# Mutating a minibinder against thioredoxin

The target was thioredoxin from Pseudomonadota: MSDLIKTITDASFEQDVINANKPVLVDFWAEWCGPCRALTPILEEVAATHGEQVTFAKINIDEHPQAPAKFGVMSIPTLILFKNGQVEAVKMGLLSKSQLSAFVESHV

The starting design was a minibinder of 71 residues: QFYLPPMTEDDNVMFAMKGKSGKPYTVLRGFDKKKKKFIVEVFDENGNLVKRAVSSDADYVLSELEKVLLQ

The predicted pose of the binder on its target:
Amino acid sequence: MSDLIKTITDASFEQDVINANKPVLVDFWAEWCGPCRALTPILEEVAATHGEQVTFAKINIDEHPQAPAKFGVMSIPTLILFKNGQVEAVKMGLLSKSQLSAFVESHV
Amino acid sequence: QFYLPPMTEDDNVMFAMKGKSGKPYTVLRGFDKKKKKFIVEVFDENGNLVKRAVSSDADYVLSELEKVLLQ
């Protein structure tokens, strides 16, 4: 069981993200999104390096439409870093490993 | 109405979103630093290029993307 990336839902979002005791990076994705599929292995690589400092999570926007609506997610992938239950930073689109690492490192 | 962040000279991103019809598009937004021009390319679900816009005017290029999404 590999749990580097936590699966979250609209129902679990408050507990998993807002009430989390460390920063949470949330990847908003869907099955129809080619760039989202390309991001997954990159997300896993960075989570292996930064998982102690940041919780890495994914939410499917087709199955869980409330969170994307609440945070105005109109395009995917979108990465939102939450700190202390607040939006700290937002990044839109496919990132390289170095770009994702830099995004995480600059905000934690 | 679709809300996308303004384009910048640091744009070099690929993402997907659904248009008004519910059809998914893959979008490449970029900036050509040599020519000082913003670029948008929009691909349909089959990978066919359906829009290419190039201009020094970022708002123009973004509006051309939005036109595809509103169809």
């Amino acid at each position: 069981m590999s749990d580097l990336i936590k699966t979250i839902t609209d129902a679990s979002f408050e507990q998993d993200v807002i009430n989390a005791n460390k920063p949470v990076l949330v990847d908003f994705w869907a099955e129809w999104c080619g760039p989202c599929r390309a991001l997954t292995p990159i997300l896993e690589e960075v989570a292996a390096t930064h998982g102690e400092q940041v919780t890495f999570a994914k939410i499917n926007i087709d199955e869980h439409p409330q969170a994307p609506a609440k945070f105005g997610v109109m395009s995917i992938p979108t990465l939102i870093l939450f700190k202390n239950g607040q939006v700290e930073a937002v990044k839109m689109g496919l990132l390289s490993k170095s770009q994702l690492s830099a995004f995480v490192e600059s905000h934690v | 109405q679709f809300y996308l962040p303004p384009m910048t000279e640091d744009d070099n991103v690929m993402f997907a979103m659904k248009g008004k019809s519910g059809k998914p598009y893959t979008v490449l937004r970029g900036f050509d630093k040599k020519k000082k021009k913003f670029i948008v390319e929009v691909f349909d679900e089959n990978g066919n290029l359906v829009k290419r816009a190039v201009s020094s005017d970022a708002d123009y290029v973004l509006s051309e993307l939005e036109k595809v999404l509103l169809q």

The site lay mostly on the target's loops, around Trp32, Cys33 and the helical Pro35, and along the stretches from Met74 to Ile76 and Met92 to Leu94. All structures and binding effects described here were computed rather than measured.

The binder laid its first strand across this surface, with backbone hydrogen bonds from its Met14 to the target's Leu94 and from its Ala16 to the target's Ile76. Between them, binder Phe15 rested against the target's Ser75 and Met92. Each design below was compared with its parent, the best design up to that point.

## Lysine 23 to arginine, proline 24 to lysine, valine 61 to alanine and leucine 70 to aspartate

Computed binding went up with these four mutations, and the design became the parent. Only position 24 steadily touched the target, where lysine lay against Trp32 as proline had. Elsewhere, binder Lys18 gained a salt bridge to the target's Asp62. Removing a proline from the second strand may have let the sheet settle differently, but no mutation was tested alone.

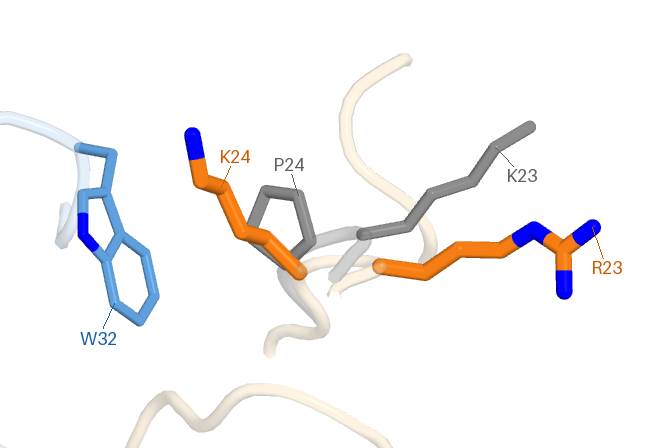
Proline 24 to lysine and lysine 23 to arginine, with old side chains in gray, new ones in orange and the target's Trp32 in blue. These views use one predicted model apiece and draw its polar contacts as dashes; some don't hold up in repeat predictions, and the text doesn't count them.

## Alanine 16 to threonine and arginine 29 to glutamate

Predicted affinity stayed about the same, and the parent was kept. Threonine preserved alanine's contacts with the target's Trp32, Cys33 and Ile76, reached Pro35 and added a hydrogen bond to the Ile76 backbone. Binder Asp11 also gained a hydrogen bond to the target's Gln99. Losses may have offset these gains: the salt bridge disappeared, binder positions 15 and 29 left the target's Met92, and binder Val13 left its Gly93.

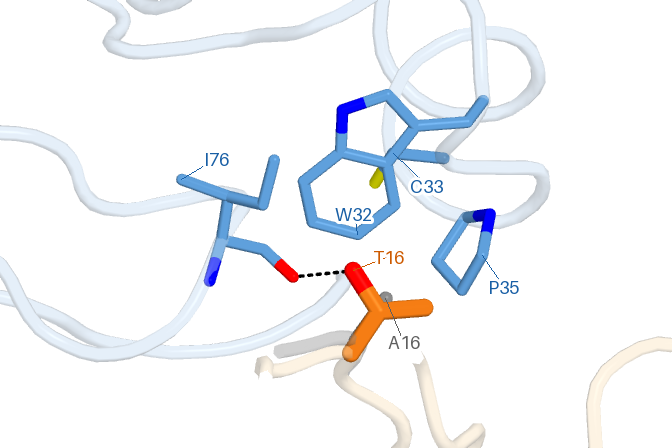
Alanine 16 to threonine beside the target's Trp32, Cys33, Pro35 and Ile76.

## Phenylalanine 15 to asparagine

Asparagine at position 15 was predicted to weaken binding greatly. It formed a hydrogen bond to the target's Ser75 but gave up the ring's contact with Met92. On either side, binder Val13 and Met17 lost their packing against the target's Gly93 and Met74, respectively. A small polar group apparently could not replace a broad nonpolar face that helped seat the strand.

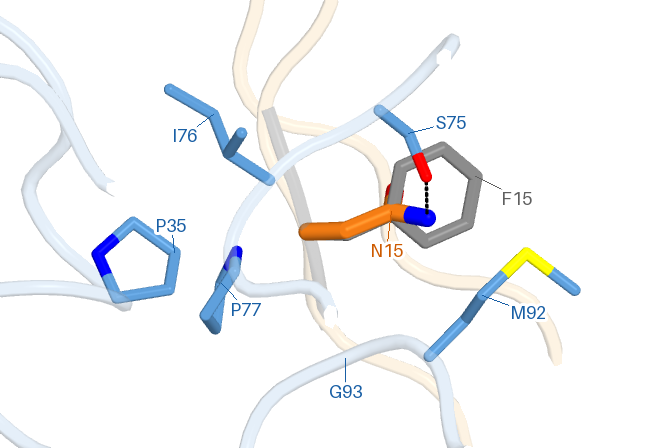
Phenylalanine 15 to asparagine among the target's Ser75, Ile76, Pro77 and Met92.

## Alanine 16 to glutamate and arginine 29 to histidine

This pair scored far below the parent, and the binder could not be placed reliably on the target. Alanine had fitted against the target's Trp32 and Cys33 just where the backbones paired. A longer, charged side chain would plausibly be costly to bury there, although the histidine may also have contributed.

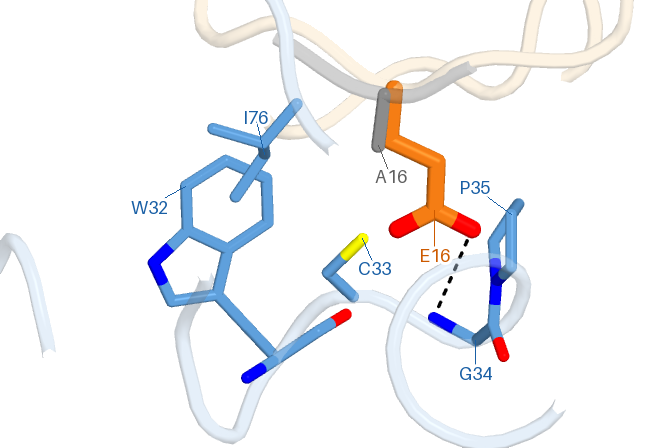
Alanine 16 to glutamate near the target's Trp32, Cys33 and Ile76.

## Phenylalanine 15 to tyrosine and lysine 24 to methionine

Computed binding went down sharply. Tyrosine still met the target's Ser75 and Met92, and methionine still met its Trp32; only the contact between binder Thr26 and the target's Pro35 was lost. The contacts hardly explained so large a fall. Tyrosine's hydroxyl may have been poorly accommodated, but its effect was not separated from that of the methionine.

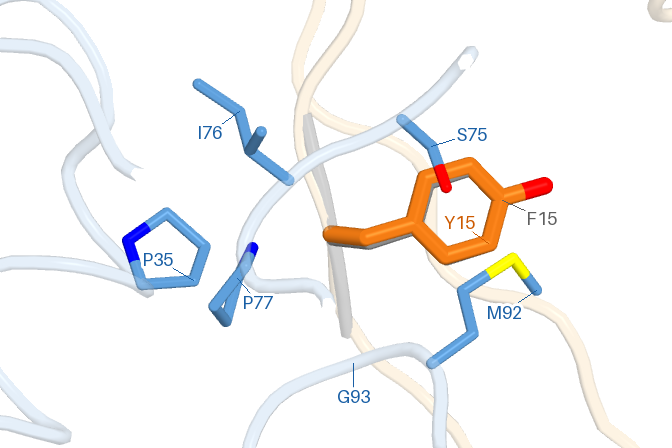
Phenylalanine 15 to tyrosine with the target's Ser75, Pro77 and Met92.

## Phenylalanine 15 to arginine and arginine 29 to methionine

Predicted affinity decreased steeply with this pair. Arginine at 15 stayed against the target's Ser75, but neither mutated position held on to Met92. The binder also lost packing against the target's Gly93, Met74 and Pro35. The pattern resembled that of asparagine, suggesting that length could not stand in for nonpolar character at position 15.

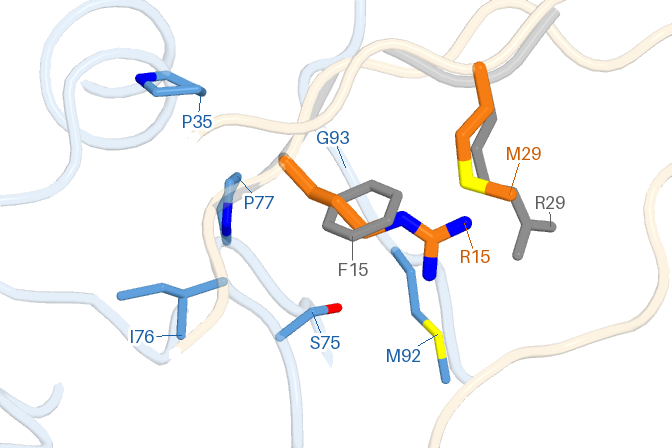
Phenylalanine 15 to arginine and arginine 29 to methionine, with the target's Ser75, Met92 and Gly93.

## Proline 5 to valine, methionine 14 to phenylalanine, phenylalanine 15 to tyrosine and alanine 16 to methionine

The design scored far below its parent. All four positions kept their partners, while binder Phe14 added packing on the target's Leu94 and binder Met16 reached its Pro35. However, binder Val13 and Thr26 came away from the target. Extra bulk along the strand may have displaced these neighbours, and tyrosine at 15 was again a suspect.

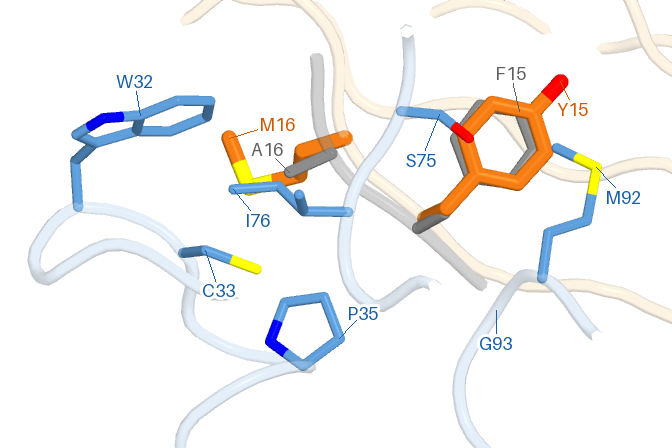
Alanine 16 to methionine and phenylalanine 15 to tyrosine, with the target's Trp32, Pro35, Ser75 and Met92.

## Methionine 14, alanine 16 and methionine 17 to tyrosine, and lysine 24 to methionine

Together these mutations were predicted to weaken binding severely. No dependable model of the complex emerged, so the new contacts were unknown. Three large rings, one replacing the small Ala16, may have kept the binder's strand too far from the target for backbone pairing.

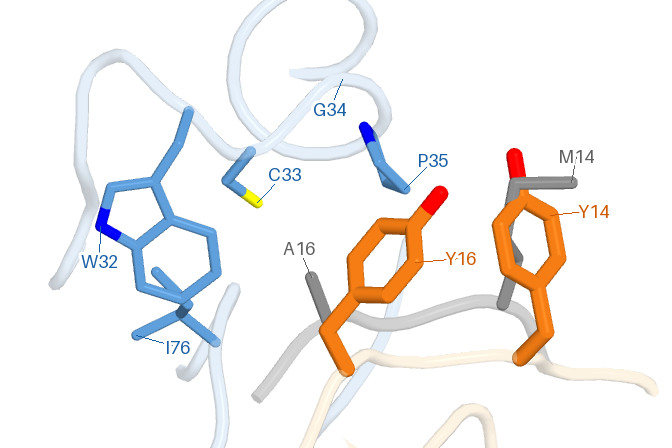
Alanine 16 and methionine 14 to tyrosine near the target's Trp32, Cys33, Pro35 and Ile76.

## Lysine 24 to histidine

Histidine at position 24 left computed binding essentially unchanged and was not carried forward. It leaned on the target's Trp32, as lysine and proline had done. This contact seemed to accept side chains of quite different shapes.

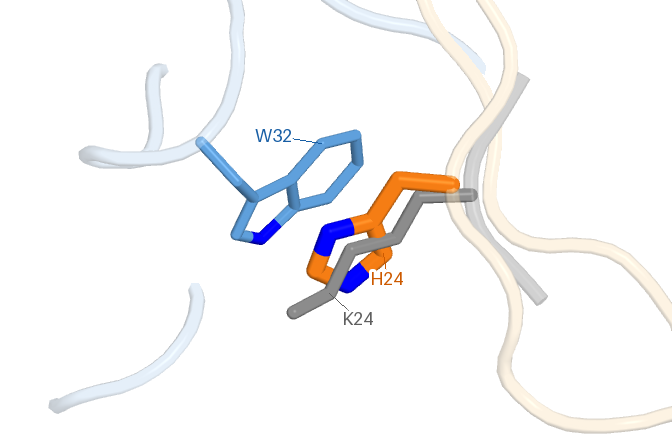
Lysine 24 to histidine beside the target's Trp32.

## Phenylalanine 15 to asparagine and lysine 24 to methionine

A large decrease in predicted affinity followed, and the binder's position on the target became uncertain. Asparagine alone had already been very costly, so losing the ring that lay against the target's Ser75 and Met92 was probably enough. Methionine at 24 offered no rescue.

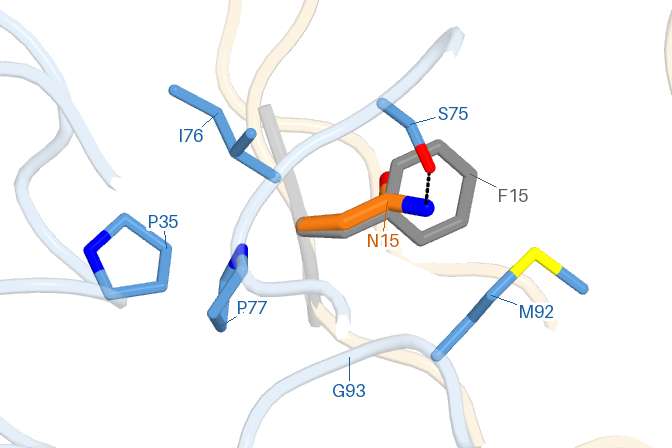
Phenylalanine 15 to asparagine with the target's Ser75, Met92 and Gly93.

## Methionine 14 to glutamate, lysine 18 to threonine, lysine 24 to glycine and arginine 29 to lysine

Computed binding went down. Both original lysines had lain against the target's Trp32, whereas threonine and glycine only grazed it, and the salt bridge to Asp62 was gone. Glutamate kept the contacts of position 14, and binder Tyr3 gained a hydrogen bond to the target's Ser75, but binder Val13 and Phe15 lost packing. Uncovering the tryptophan was one likely cost among several.

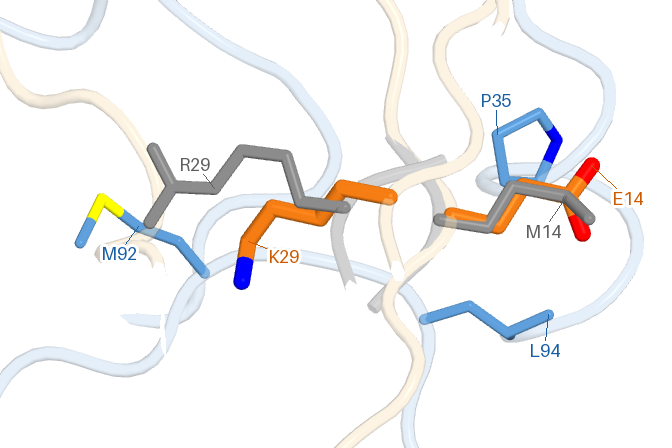
Methionine 14 to glutamate and arginine 29 to lysine, with the target's Pro35, Met92 and Leu94.

## Tyrosine 3 to asparagine and methionine 14 to aspartate

This design scored above the parent and replaced it. Aspartate kept the contact with the target's Pro35 and the backbone hydrogen bond to Leu94, and now also packed against that leucine. Asparagine, like tyrosine, only brushed the target's Met74. A shorter side chain at 14 may have allowed a closer fit, but either mutation could have supplied the gain.

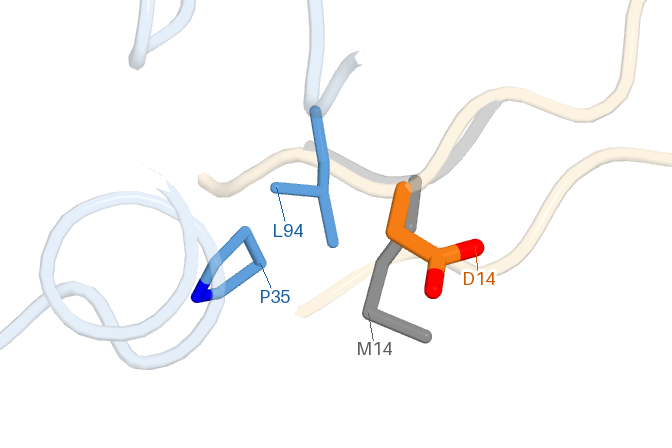
Methionine 14 to aspartate beside the target's Pro35 and Leu94.

## Methionine 17 to leucine

Leucine at position 17 scored about level with the new parent, which was retained. Methionine had touched the target's Met74 and Ser75, while leucine met only Ser75. The reach from this position to Met74 therefore appeared to matter little.

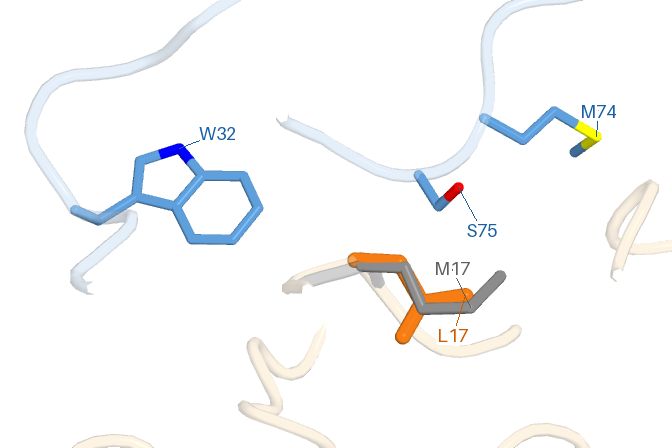
Methionine 17 to leucine with the target's Trp32, Met74 and Ser75.

## Lysine 18 to glutamate

Reversing the charge at position 18 was predicted to weaken binding. Both side chains packed against the target's Trp32, so direct contacts did not explain the difference. This parent lacked the salt bridge to the target's Asp62, but its earlier presence suggested that glutamate would lie close enough to be repelled.

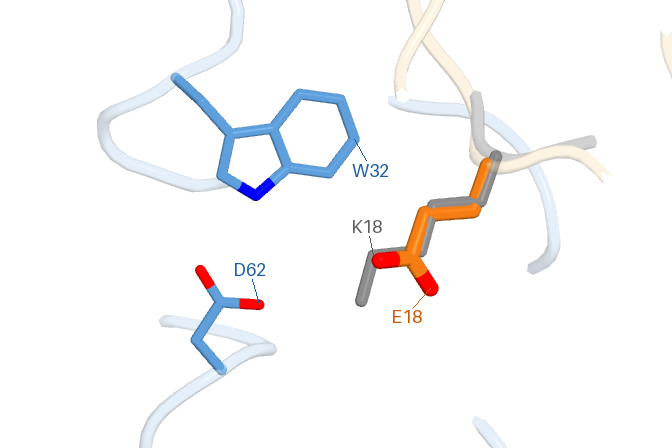
Lysine 18 to glutamate with the target's Trp32 and Asp62.

## Glutamine 1 to tyrosine and phenylalanine 15 to asparagine

Predicted affinity decreased greatly. Asparagine again made a hydrogen bond to the target's Ser75 at the expense of the ring's packing, and binder Val13, Met17 and Thr26 all lost contacts. Position 1 gave up only a glancing touch on the target's Met74, leaving asparagine the likelier cause.

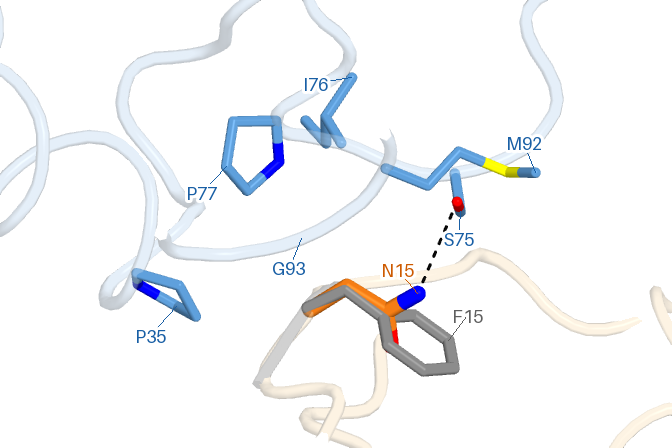
Phenylalanine 15 to asparagine near the target's Pro35, Ser75 and Met92.

## Phenylalanine 2 to isoleucine, asparagine 3 to tryptophan, aspartate 14 to lysine and phenylalanine 15 to methionine

The combination scored below the parent. Isoleucine settled against the target's Met74, which tryptophan only skimmed. Lysine lost aspartate's packing on the target's Leu94, and binder Met17 and Thr26 also lost contacts. Methionine at 15 still spanned the target's Ser75 and Met92. Its nonpolar character may explain why the decline was milder than in other designs that replaced the phenylalanine.

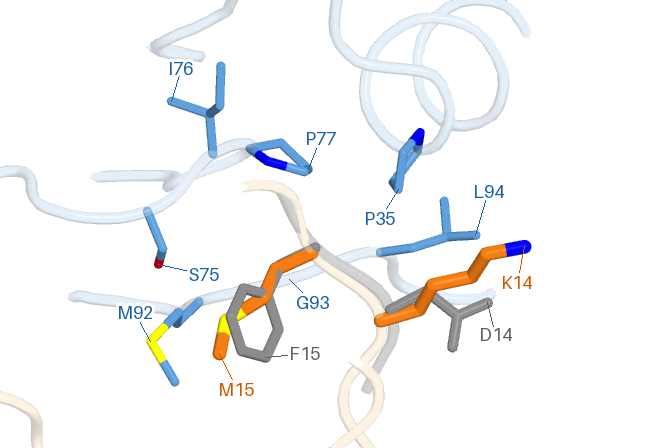
Phenylalanine 15 to methionine and aspartate 14 to lysine, with the target's Pro35, Ser75, Met92 and Leu94.

## Leucine 28 to phenylalanine

Phenylalanine at position 28 was predicted to strengthen binding and was carried forward. Neither side chain made steady contact with the target from this second-strand position, so the contacts offered no explanation. The ring may have improved packing within the binder and steadied its sheet.

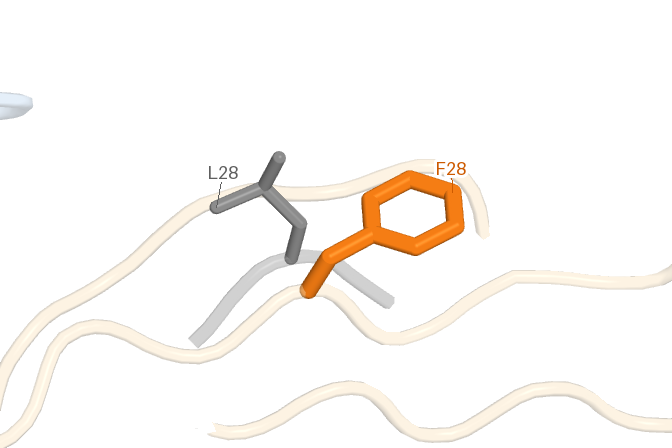
Leucine 28 to phenylalanine, with no target residue near enough to be drawn.

## The final design

The design carrying Phe28 was the best overall: QFNLPPMTEDDNVDFAMKGKSGRKYTVFRGFDKKKKKFIVEVFDENGNLVKRAVSSDADYALSELEKVLDQ

Its computed binding was far above that of the start. It had acquired Asn3, Asp14, Arg23, Lys24, Phe28, Ala61 and Asp70. In its confidently modelled interface, binder Asn3 packed against the target's Met74 and made a hydrogen bond to the Gly72 backbone, while binder Lys18 again formed a salt bridge with the target's Asp62.

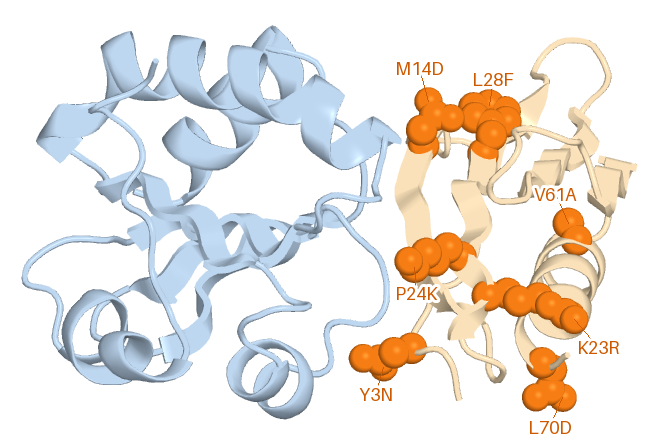
The final complex, with the target in pale blue, the binder in pale orange and side chains that differ from the start as orange spheres.

## What this thioredoxin asked of a binder

The predictions favored a strand whose backbone paired with the target's Leu94 and Ile76 through binder positions 14 and 16. Between these, the clearest preference was for phenylalanine at 15, against the target's Ser75 and Met92. Position 16 suited a small residue, alanine or possibly threonine, and position 18 suited lysine, which could lie on the target's Trp32 and reach its Asp62. Aspartate at 14 and asparagine at 3 were favored as a pair, and phenylalanine at 28 helped without steady target contact. Positions 17 and 24 were more permissive, accepting leucine and histidine, respectively.

The predictions disfavored polar or charged replacements at 15 and a negative charge at 18. On the less direct evidence of combined mutations, they also argued against tyrosine at 15, long or bulky side chains at 16, and shortening both of the lysines that covered the target's Trp32.